Substitutions in a nanobody against a bacterial imine deaminase

The target was a bacterial reactive intermediate/imine deaminase: MPDSATPNATERGDTMHLRNSPDLIQPLGHYSHVAIHGGLVYVSGQLPVDRHGTALSDQAFDVQARQVLHNLDRCLITADTDRSRLVSVTVYVTDVGQWPTFDAIYADWIGQHRPARAVTGASRLHYGAAVEVQAVAALS

The starting binder was a nanobody of 116 residues: QLQLVESGGGLVQAGGSMRLSCAASGSIKNYYMGWHRQAPGKQRELVAAILFGSTYYDDSVKGRFTISRDNTKNTVYLQMNSLKVEDTAVYYCARGGTENSEDTYWGQGTQVTVSS

The two are predicted to dock like this:
Amino acid sequence: MPDSATPNATERGDTMHLRNSPDLIQPLGHYSHVAIHGGLVYVSGQLPVDRHGTALSDQAFDVQARQVLHNLDRCLITADTDRSRLVSVTVYVTDVGQWPTFDAIYADWIGQHRPARAVTGASRLHYGAAVEVQAVAALS
Amino acid sequence: QLQLVESGGGLVQAGGSMRLSCAASGSIKNYYMGWHRQAPGKQRELVAAILFGSTYYDDSVKGRFTISRDNTKNTVYLQMNSLKVEDTAVYYCARGGTENSEDTYWGQGTQVTVSS
Repeated sequence: MPDSATPNATERGDTMHLRNSPDLIQPLGHYSHVAIHGGLVYVSGQLPVDRHGTALSDQAFDVQARQVLHNLDRCLITADTDRSRLVSVTVYVTDVGQWPTFDAIYADWIGQHRPARAVTGASRLHYGAAVEVQAVAALS
Repeated sequence: QLQLVESGGGLVQAGGSMRLSCAASGSIKNYYMGWHRQAPGKQRELVAAILFGSTYYDDSVKGRFTISRDNTKNTVYLQMNSLKVEDTAVYYCARGGTENSEDTYWGQGTQVTVSS
């Protein structure tokens, strides 16, 4: 068990921590939900799969977008941080015509915070999803 | 309301093979499906899982067990090869992502007994 009294330099500089959210399905592959290193939290691409293992790919885009952002929140919480600490957000959509819908949902979700952001089209996403989000956040 | 019925269990000698089936009363296409097992006196553990073409295997079965699915028959399979005595357990099919989820549907289980 690590001693929490004086771990600052080791935990921030030299050590990588890999964690999975207990609120999401176990990763199906060679990845973790989050990797923590150098004061930053790297969040694996989140797809619209709910905590019960249901892929929402047959649902409307807005349902999928809300689930993806929810999953991102769960990953951030697992790394002891939150959306106000986001540094970079990358959004993949299979139909760029859906960007205004995503943007409205994202704006409500992110509030006043303005992290770096990219939005790009993808020909296909896993599970037939319409949207995927990966992110980097700062530790609290 | 969703029902999962396991079949294919029984007695097998160590080193043998066995295939379990899990027939669902509804669609499994978009769902995380898993095989769990519970040996006497132990907690139930996830053995293998599948969502579309993505799979997970516990380290104790990797390379020996294969999970697969047939969406047209709403059926999930577990092919078990090179069976060991420690694979003896009741095997449960589940629809859902975690053992503790209230929304996880469980089958009644099928006994697998591996004799030396």

All structures and binding outcomes here came from computer predictions, and none was measured. Residues are numbered sequentially along each chain, without an antibody numbering scheme.

The site lay in target loops spanning Ile25 to Gly29, Val49 to Asp58, and His126 to Tyr127. The nanobody's CDR1 formed backbone hydrogen bonds from Asn30 and Tyr32 to target Ala55 and Gly53. In CDR2, Leu51 nestled among target Leu28, Val49 and Tyr127, while CDR3 gathered around target His52. Each trial was built on and compared with the best design so far, called the template.

Trial 1 combined Y31F in CDR1 with Y56E in CDR2, and computed binding went down. Tyr31 had rested against target Thr54, and Tyr56 against target Gln26. The variant had no reliable pose, so it was unclear whether losing a hydroxyl or trading a ring for an acid mattered more.

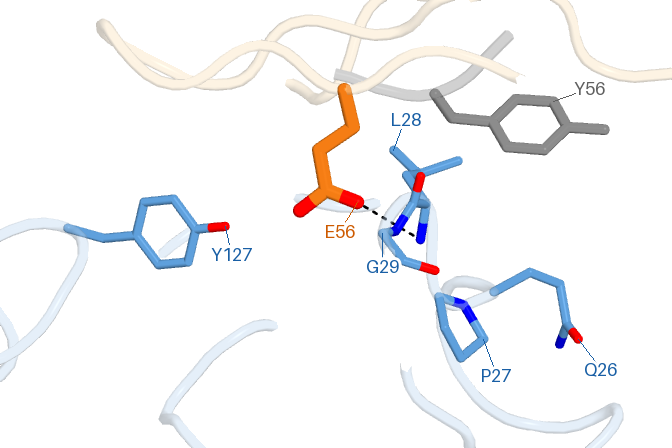
Y56E near target Gln26, Pro27 and Leu28, with the old side chain in gray, the new one in orange and target residues in blue. Dashes in these pictures mark polar contacts in a single prediction; the text counts only contacts that most of the models share.

Trial 2, S54I in CDR2 with G97E in CDR3, underperformed in silico. Ser54 had touched target Leu28, and Gly97 had shared a backbone hydrogen bond with target His52. Larger side chains may have crowded these spots, but the modelled complex was too uncertain to tell.

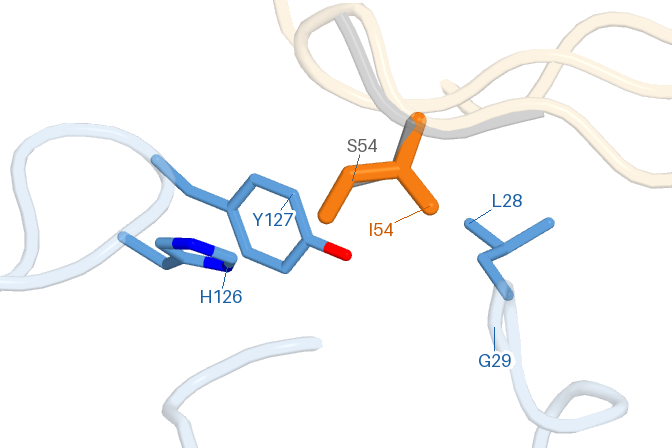
S54I, laid onto the template's pose, near target Leu28, His126 and Tyr127.

Trial 3 paired Y32F in CDR1 with L51K in CDR2 and was predicted to weaken binding. Tyr32 had lain against target Ile25, Leu28 and Gly53, next to the hydrophobic patch held by binder Leu51. No dependable pose emerged. Burying a charged lysine there would probably be costly, though its effect was not isolated.

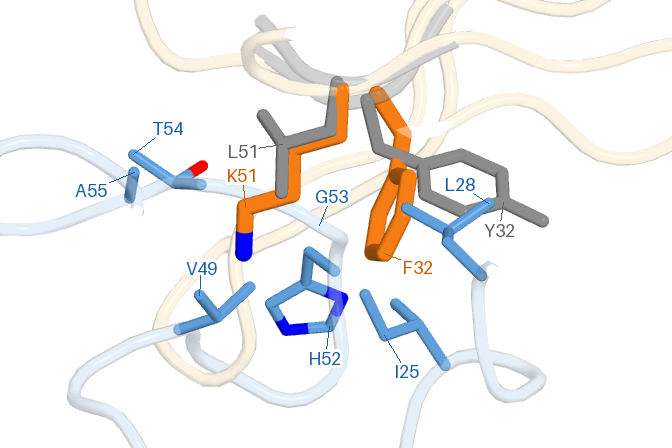
Y32F and L51K, laid onto the template's pose, near target Ile25, Leu28, Val49 and Gly53.

Trial 4 introduced G53D in CDR2, which was predicted to boost binding greatly. The binder's glycine had made no steady contact, whereas aspartate hydrogen-bonded to target His126, and neighboring binder Ser54 gained a bond to the same histidine. A carboxylate is a good acceptor for a histidine NH, and it plausibly anchored this edge of the interface. This variant became the template.

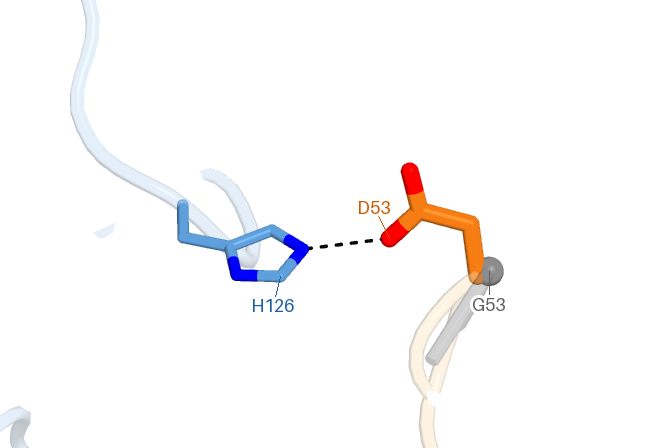
G53D beside target His126.

In trial 5, G96A in CDR3 was predicted to be severely damaging. Gly96 had only grazed target His52, and the variant could not be placed with confidence. So light a contact did not explain the loss; perhaps the loop needed a backbone shape that glycine adopts more easily.

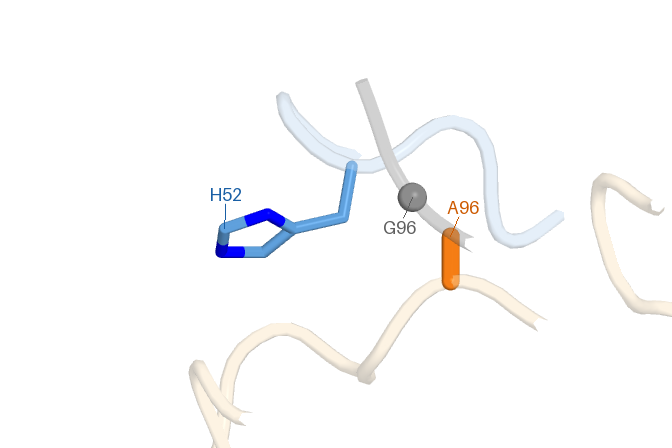
G96A beside target His52.

Trial 6 made D103E in CDR3 and left computed binding about the same. Glutamate still touched and hydrogen-bonded to target His52, but the aspartate's salt bridge with target Arg51 disappeared, as did binder Asn30's packing against target Ala55. That suggested the bridge was dispensable. The template kept Asp103.

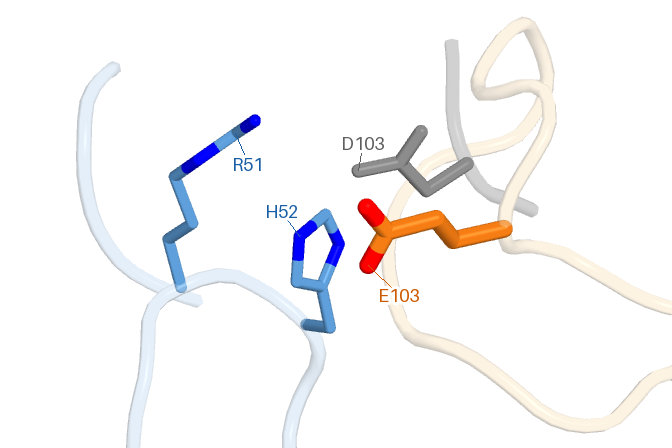
D103E near target Arg51 and His52.

Trial 7 put A49F and Y56N into CDR2, and computed binding fell sharply. Ala49 had just brushed target Leu28, while Tyr56 had leaned on target Gln26. Without a trustworthy pose, crowding by phenylalanine and loss of the tyrosine's surface both remained possible causes.

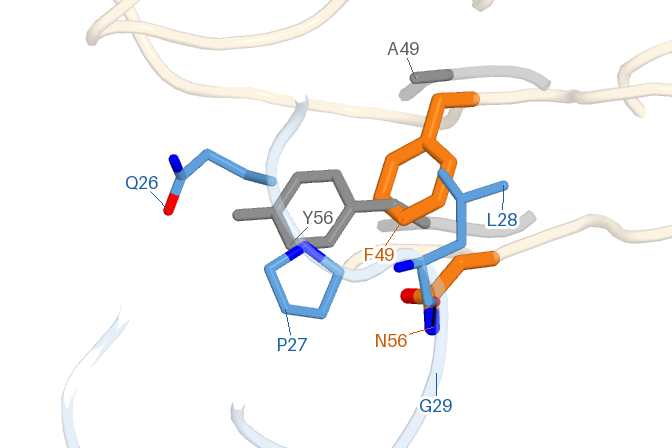
A49F and Y56N near target Gln26, Pro27 and Leu28.

Trial 8, Y56R in CDR2 with D103N in CDR3, outperformed the template in silico. Arg56 kept the contact with target Gln26 and also reached Leu28, as a long side chain can. Asn103 gave up the salt bridge to target Arg51 but preserved the packing and hydrogen bond with His52, for which a neutral amide apparently sufficed. Neither substitution could be credited alone, and both were carried forward.

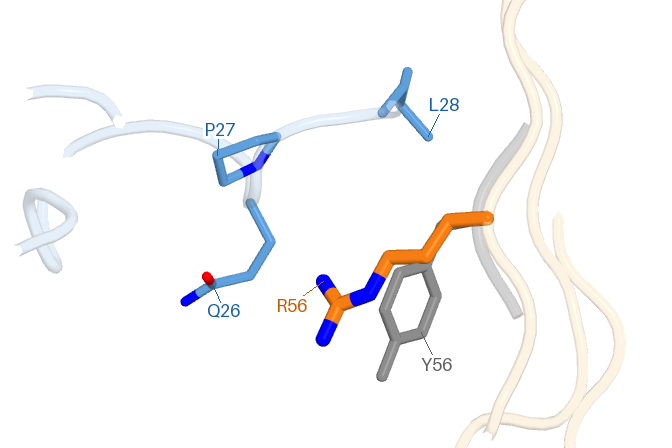
Y56R near target Gln26, Pro27 and Leu28.

In trial 9, G97A in CDR3 was predicted to strengthen binding. Alanine retained the backbone hydrogen bond to target His52 and added packing against that residue and Ile25. Binder Thr98 also gained a hydrogen bond to the histidine, although binder Asn30 and Asn103 lost some packing. The methyl group probably filled a small gap, and Ala97 joined the template.

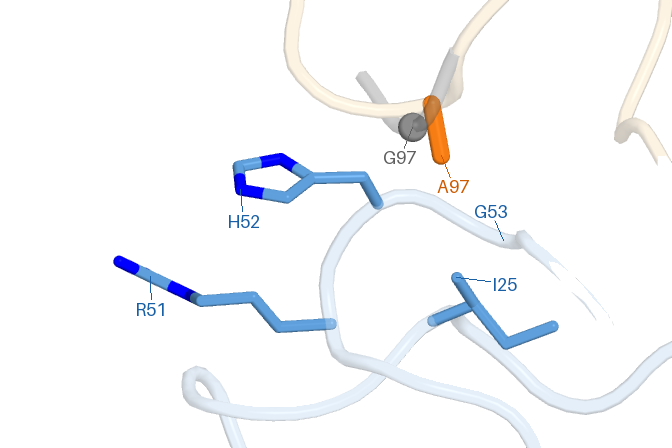
G97A near target Ile25 and His52.

Trial 10 brought together Y32L in CDR1 and S101D in CDR3, a pair predicted to be advantageous. Leucine reproduced the tyrosine's contacts with target Ile25, Leu28 and Gly53, backbone bond included, so an aromatic ring seemed unnecessary. Where Ser101 had hardly reached target His52, Asp101 pressed against it and formed a hydrogen bond. Binder Asn103 regained its packing there, while Thr98 lost its bond. Both substitutions entered the template, their separate contributions unknown.

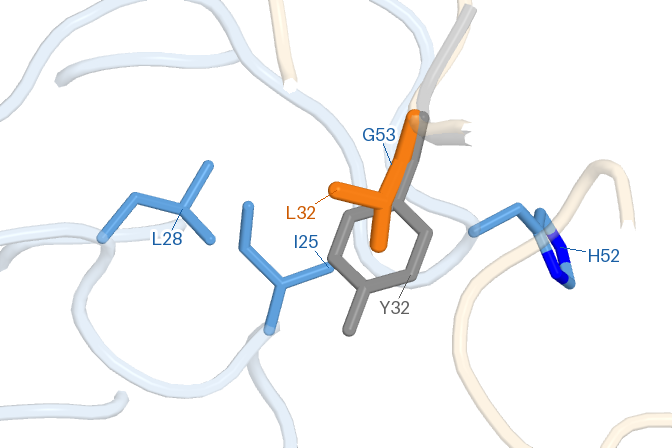
Y32L near target Ile25, Leu28 and Gly53.

Trial 11 made the reversion A97G in CDR3 and was predicted to diminish binding. The glycine backbone bonded to target Thr54 instead of His52. Binder Asp101 and Asn103 also lost their hydrogen bonds to that histidine, although Glu102 came into contact with it. Alanine, which stayed in the template, appeared to help hold the whole loop in position.

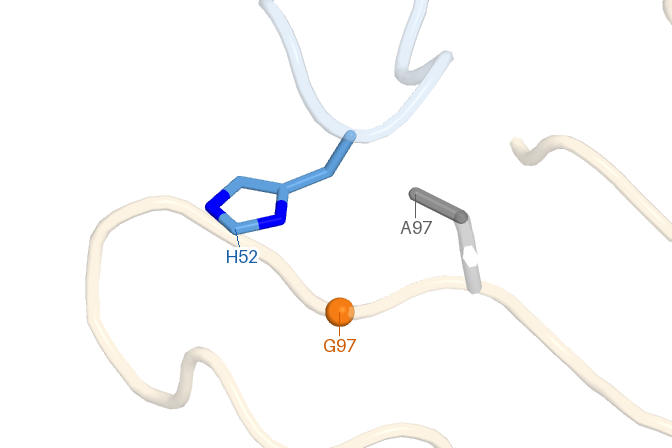
A97G beside target His52, with the template laid onto the variant's pose.

Trial 12 combined L51F in CDR2 with N103Y in CDR3 and underperformed badly in silico. Leu51 had fitted among target Leu28, Val49 and Tyr127, and Asn103 had bonded to target His52. Either new ring might have been too bulky, but there was no credible pose to check.

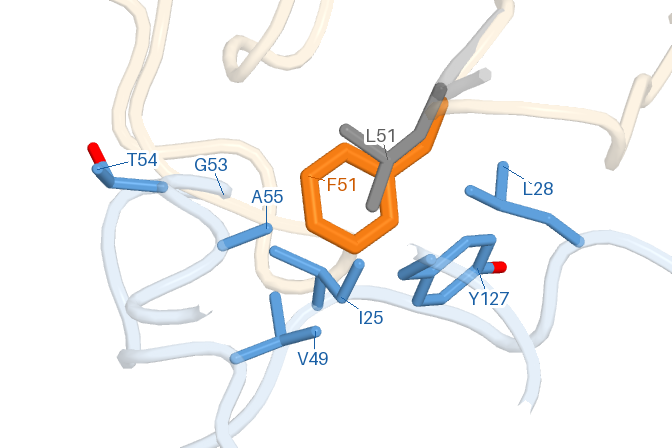
L51F, laid onto the template's pose, near target Leu28, Val49 and Tyr127.

In trial 13, N103S in CDR3 was predicted to be tolerated, with essentially no change. Serine kept the hydrogen bond to target His52 without the asparagine's packing, suggesting that the polar contact was this position's main job. The template retained Asn103.

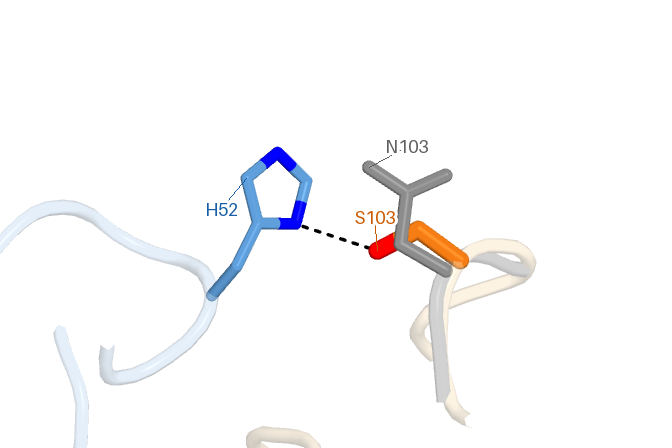
N103S beside target His52.

With L51N in CDR2, trial 14 sent computed binding far down. Asparagine still touched target Leu28 and Tyr127 and even hydrogen-bonded to the latter, but it lost Val49. Nearby, binder Asp53 lost its packing against target His126, and binder Ser54 let go of Tyr127. Since asparagine is close to leucine in size, its polarity was the likely problem in this greasy patch.

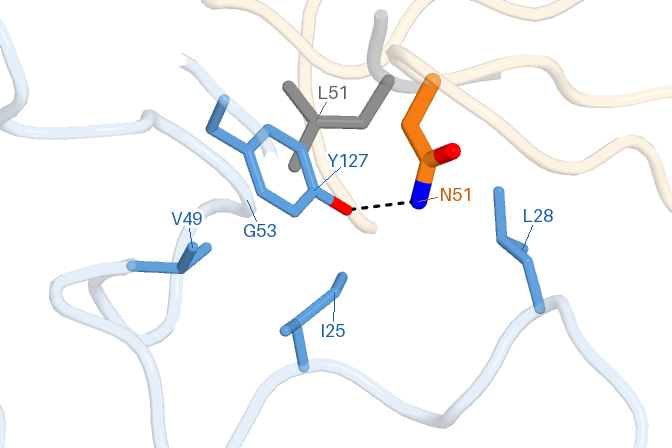
L51N near target Leu28, Val49 and Tyr127.

Trial 15 tried A49V in CDR2, which was neutral in silico. Like alanine, valine only skimmed target Leu28, so the extra carbons seemed to find no useful surface. Binder Asp53 lost its packing against target His126 at no evident cost. Ala49 stayed in the template.

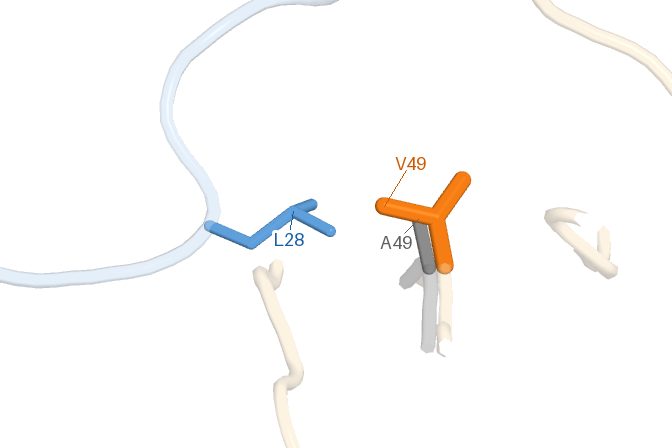
A49V beside target Leu28.

Trial 16 placed L51Y and D53E in CDR2 and was predicted to weaken binding greatly. Tyrosine kept the leucine's partners and bonded to the backbone of target Gly53, while binder Phe52 reached target Ala55. However, Glu53 lost the aspartate's hydrogen bond to target His126, binder Leu32 lost packing against target Gly53, and binder Ser54 lost its Leu28 contact and Tyr127 bond. Either larger residue may have disturbed a close fit.

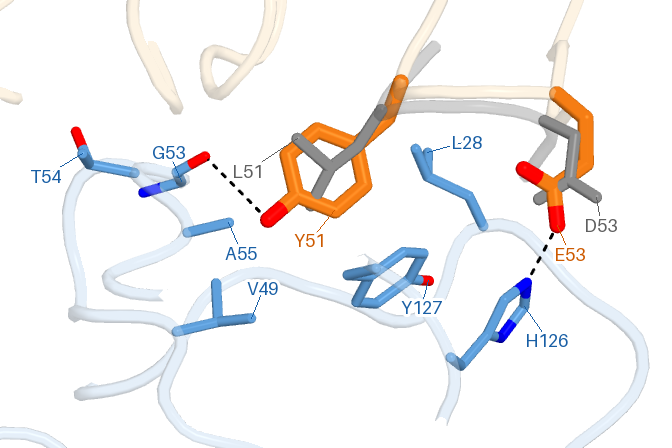
L51Y and D53E near target Leu28, Val49, Gly53, His126 and Tyr127.

In trial 17, L51I and F52R in CDR2 were together predicted to be highly damaging. Isoleucine held on to target Leu28 and Tyr127 but missed Val49. Arg52 lay against target Tyr127 as phenylalanine had, adding a bond to its backbone and a salt bridge to target Asp58, which binder Lys29 also engaged. Binder Ser54 switched its hydrogen bond from target Tyr127 to His126, against which Asp53 no longer packed. The new polar contacts apparently could not make up for the altered fit, though neither substitution could be blamed alone.

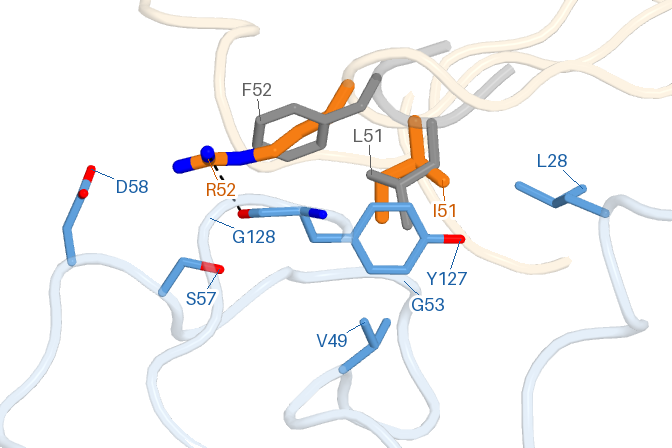
L51I and F52R near target Leu28, Val49, Asp58 and Tyr127.

The best design was the template from trial 10, carrying Y32L, G53D, Y56R, G97A, S101D and D103N. It far outperformed the starting nanobody in silico, and its interface was modelled with confidence.

Its sequence was: QLQLVESGGGLVQAGGSMRLSCAASGSIKNYLMGWHRQAPGKQRELVAAILFDSTRYDDSVKGRFTISRDNTKNTVYLQMNSLKVEDTAVYYCARGATENDENTYWGQGTQVTVSS

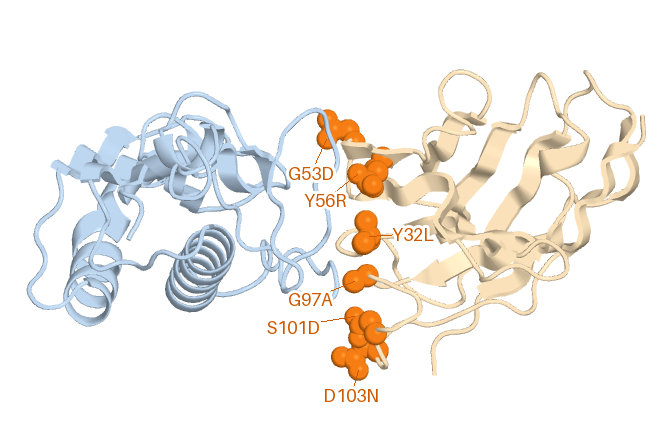
The final complex, with the target in pale blue, the binder in pale orange and side chains that differ from the start as orange spheres.

Against this target, the predictions favored a snug hydrophobic center flanked by hydrogen bonds to histidines. The center was binder Leu51 against target Leu28, Val49 and Tyr127, supported by binder Leu32 and Phe52 and by CDR1's backbone bonds. On one flank, aspartate at binder position 53 engaged target His126 and gave the clearest single gain, with a small polar Ser54 beside it. On the other, target His52 was best met by binder Ala97, Asp101 and a modestly sized hydrogen-bonding residue at 103, which needed no charge. A long Arg56 covered target Gln26 and Leu28, though it, like Leu32 and Asp101, was tested only as part of a pair.

The predictions disfavored replacing binder Gly96 with even an alanine, or returning position 97 to glycine. Above all, they favored leaving Leu51 alone: every variant that replaced it, singly or in a pair, diminished computed binding, even when new hydrogen bonds or salt bridges formed.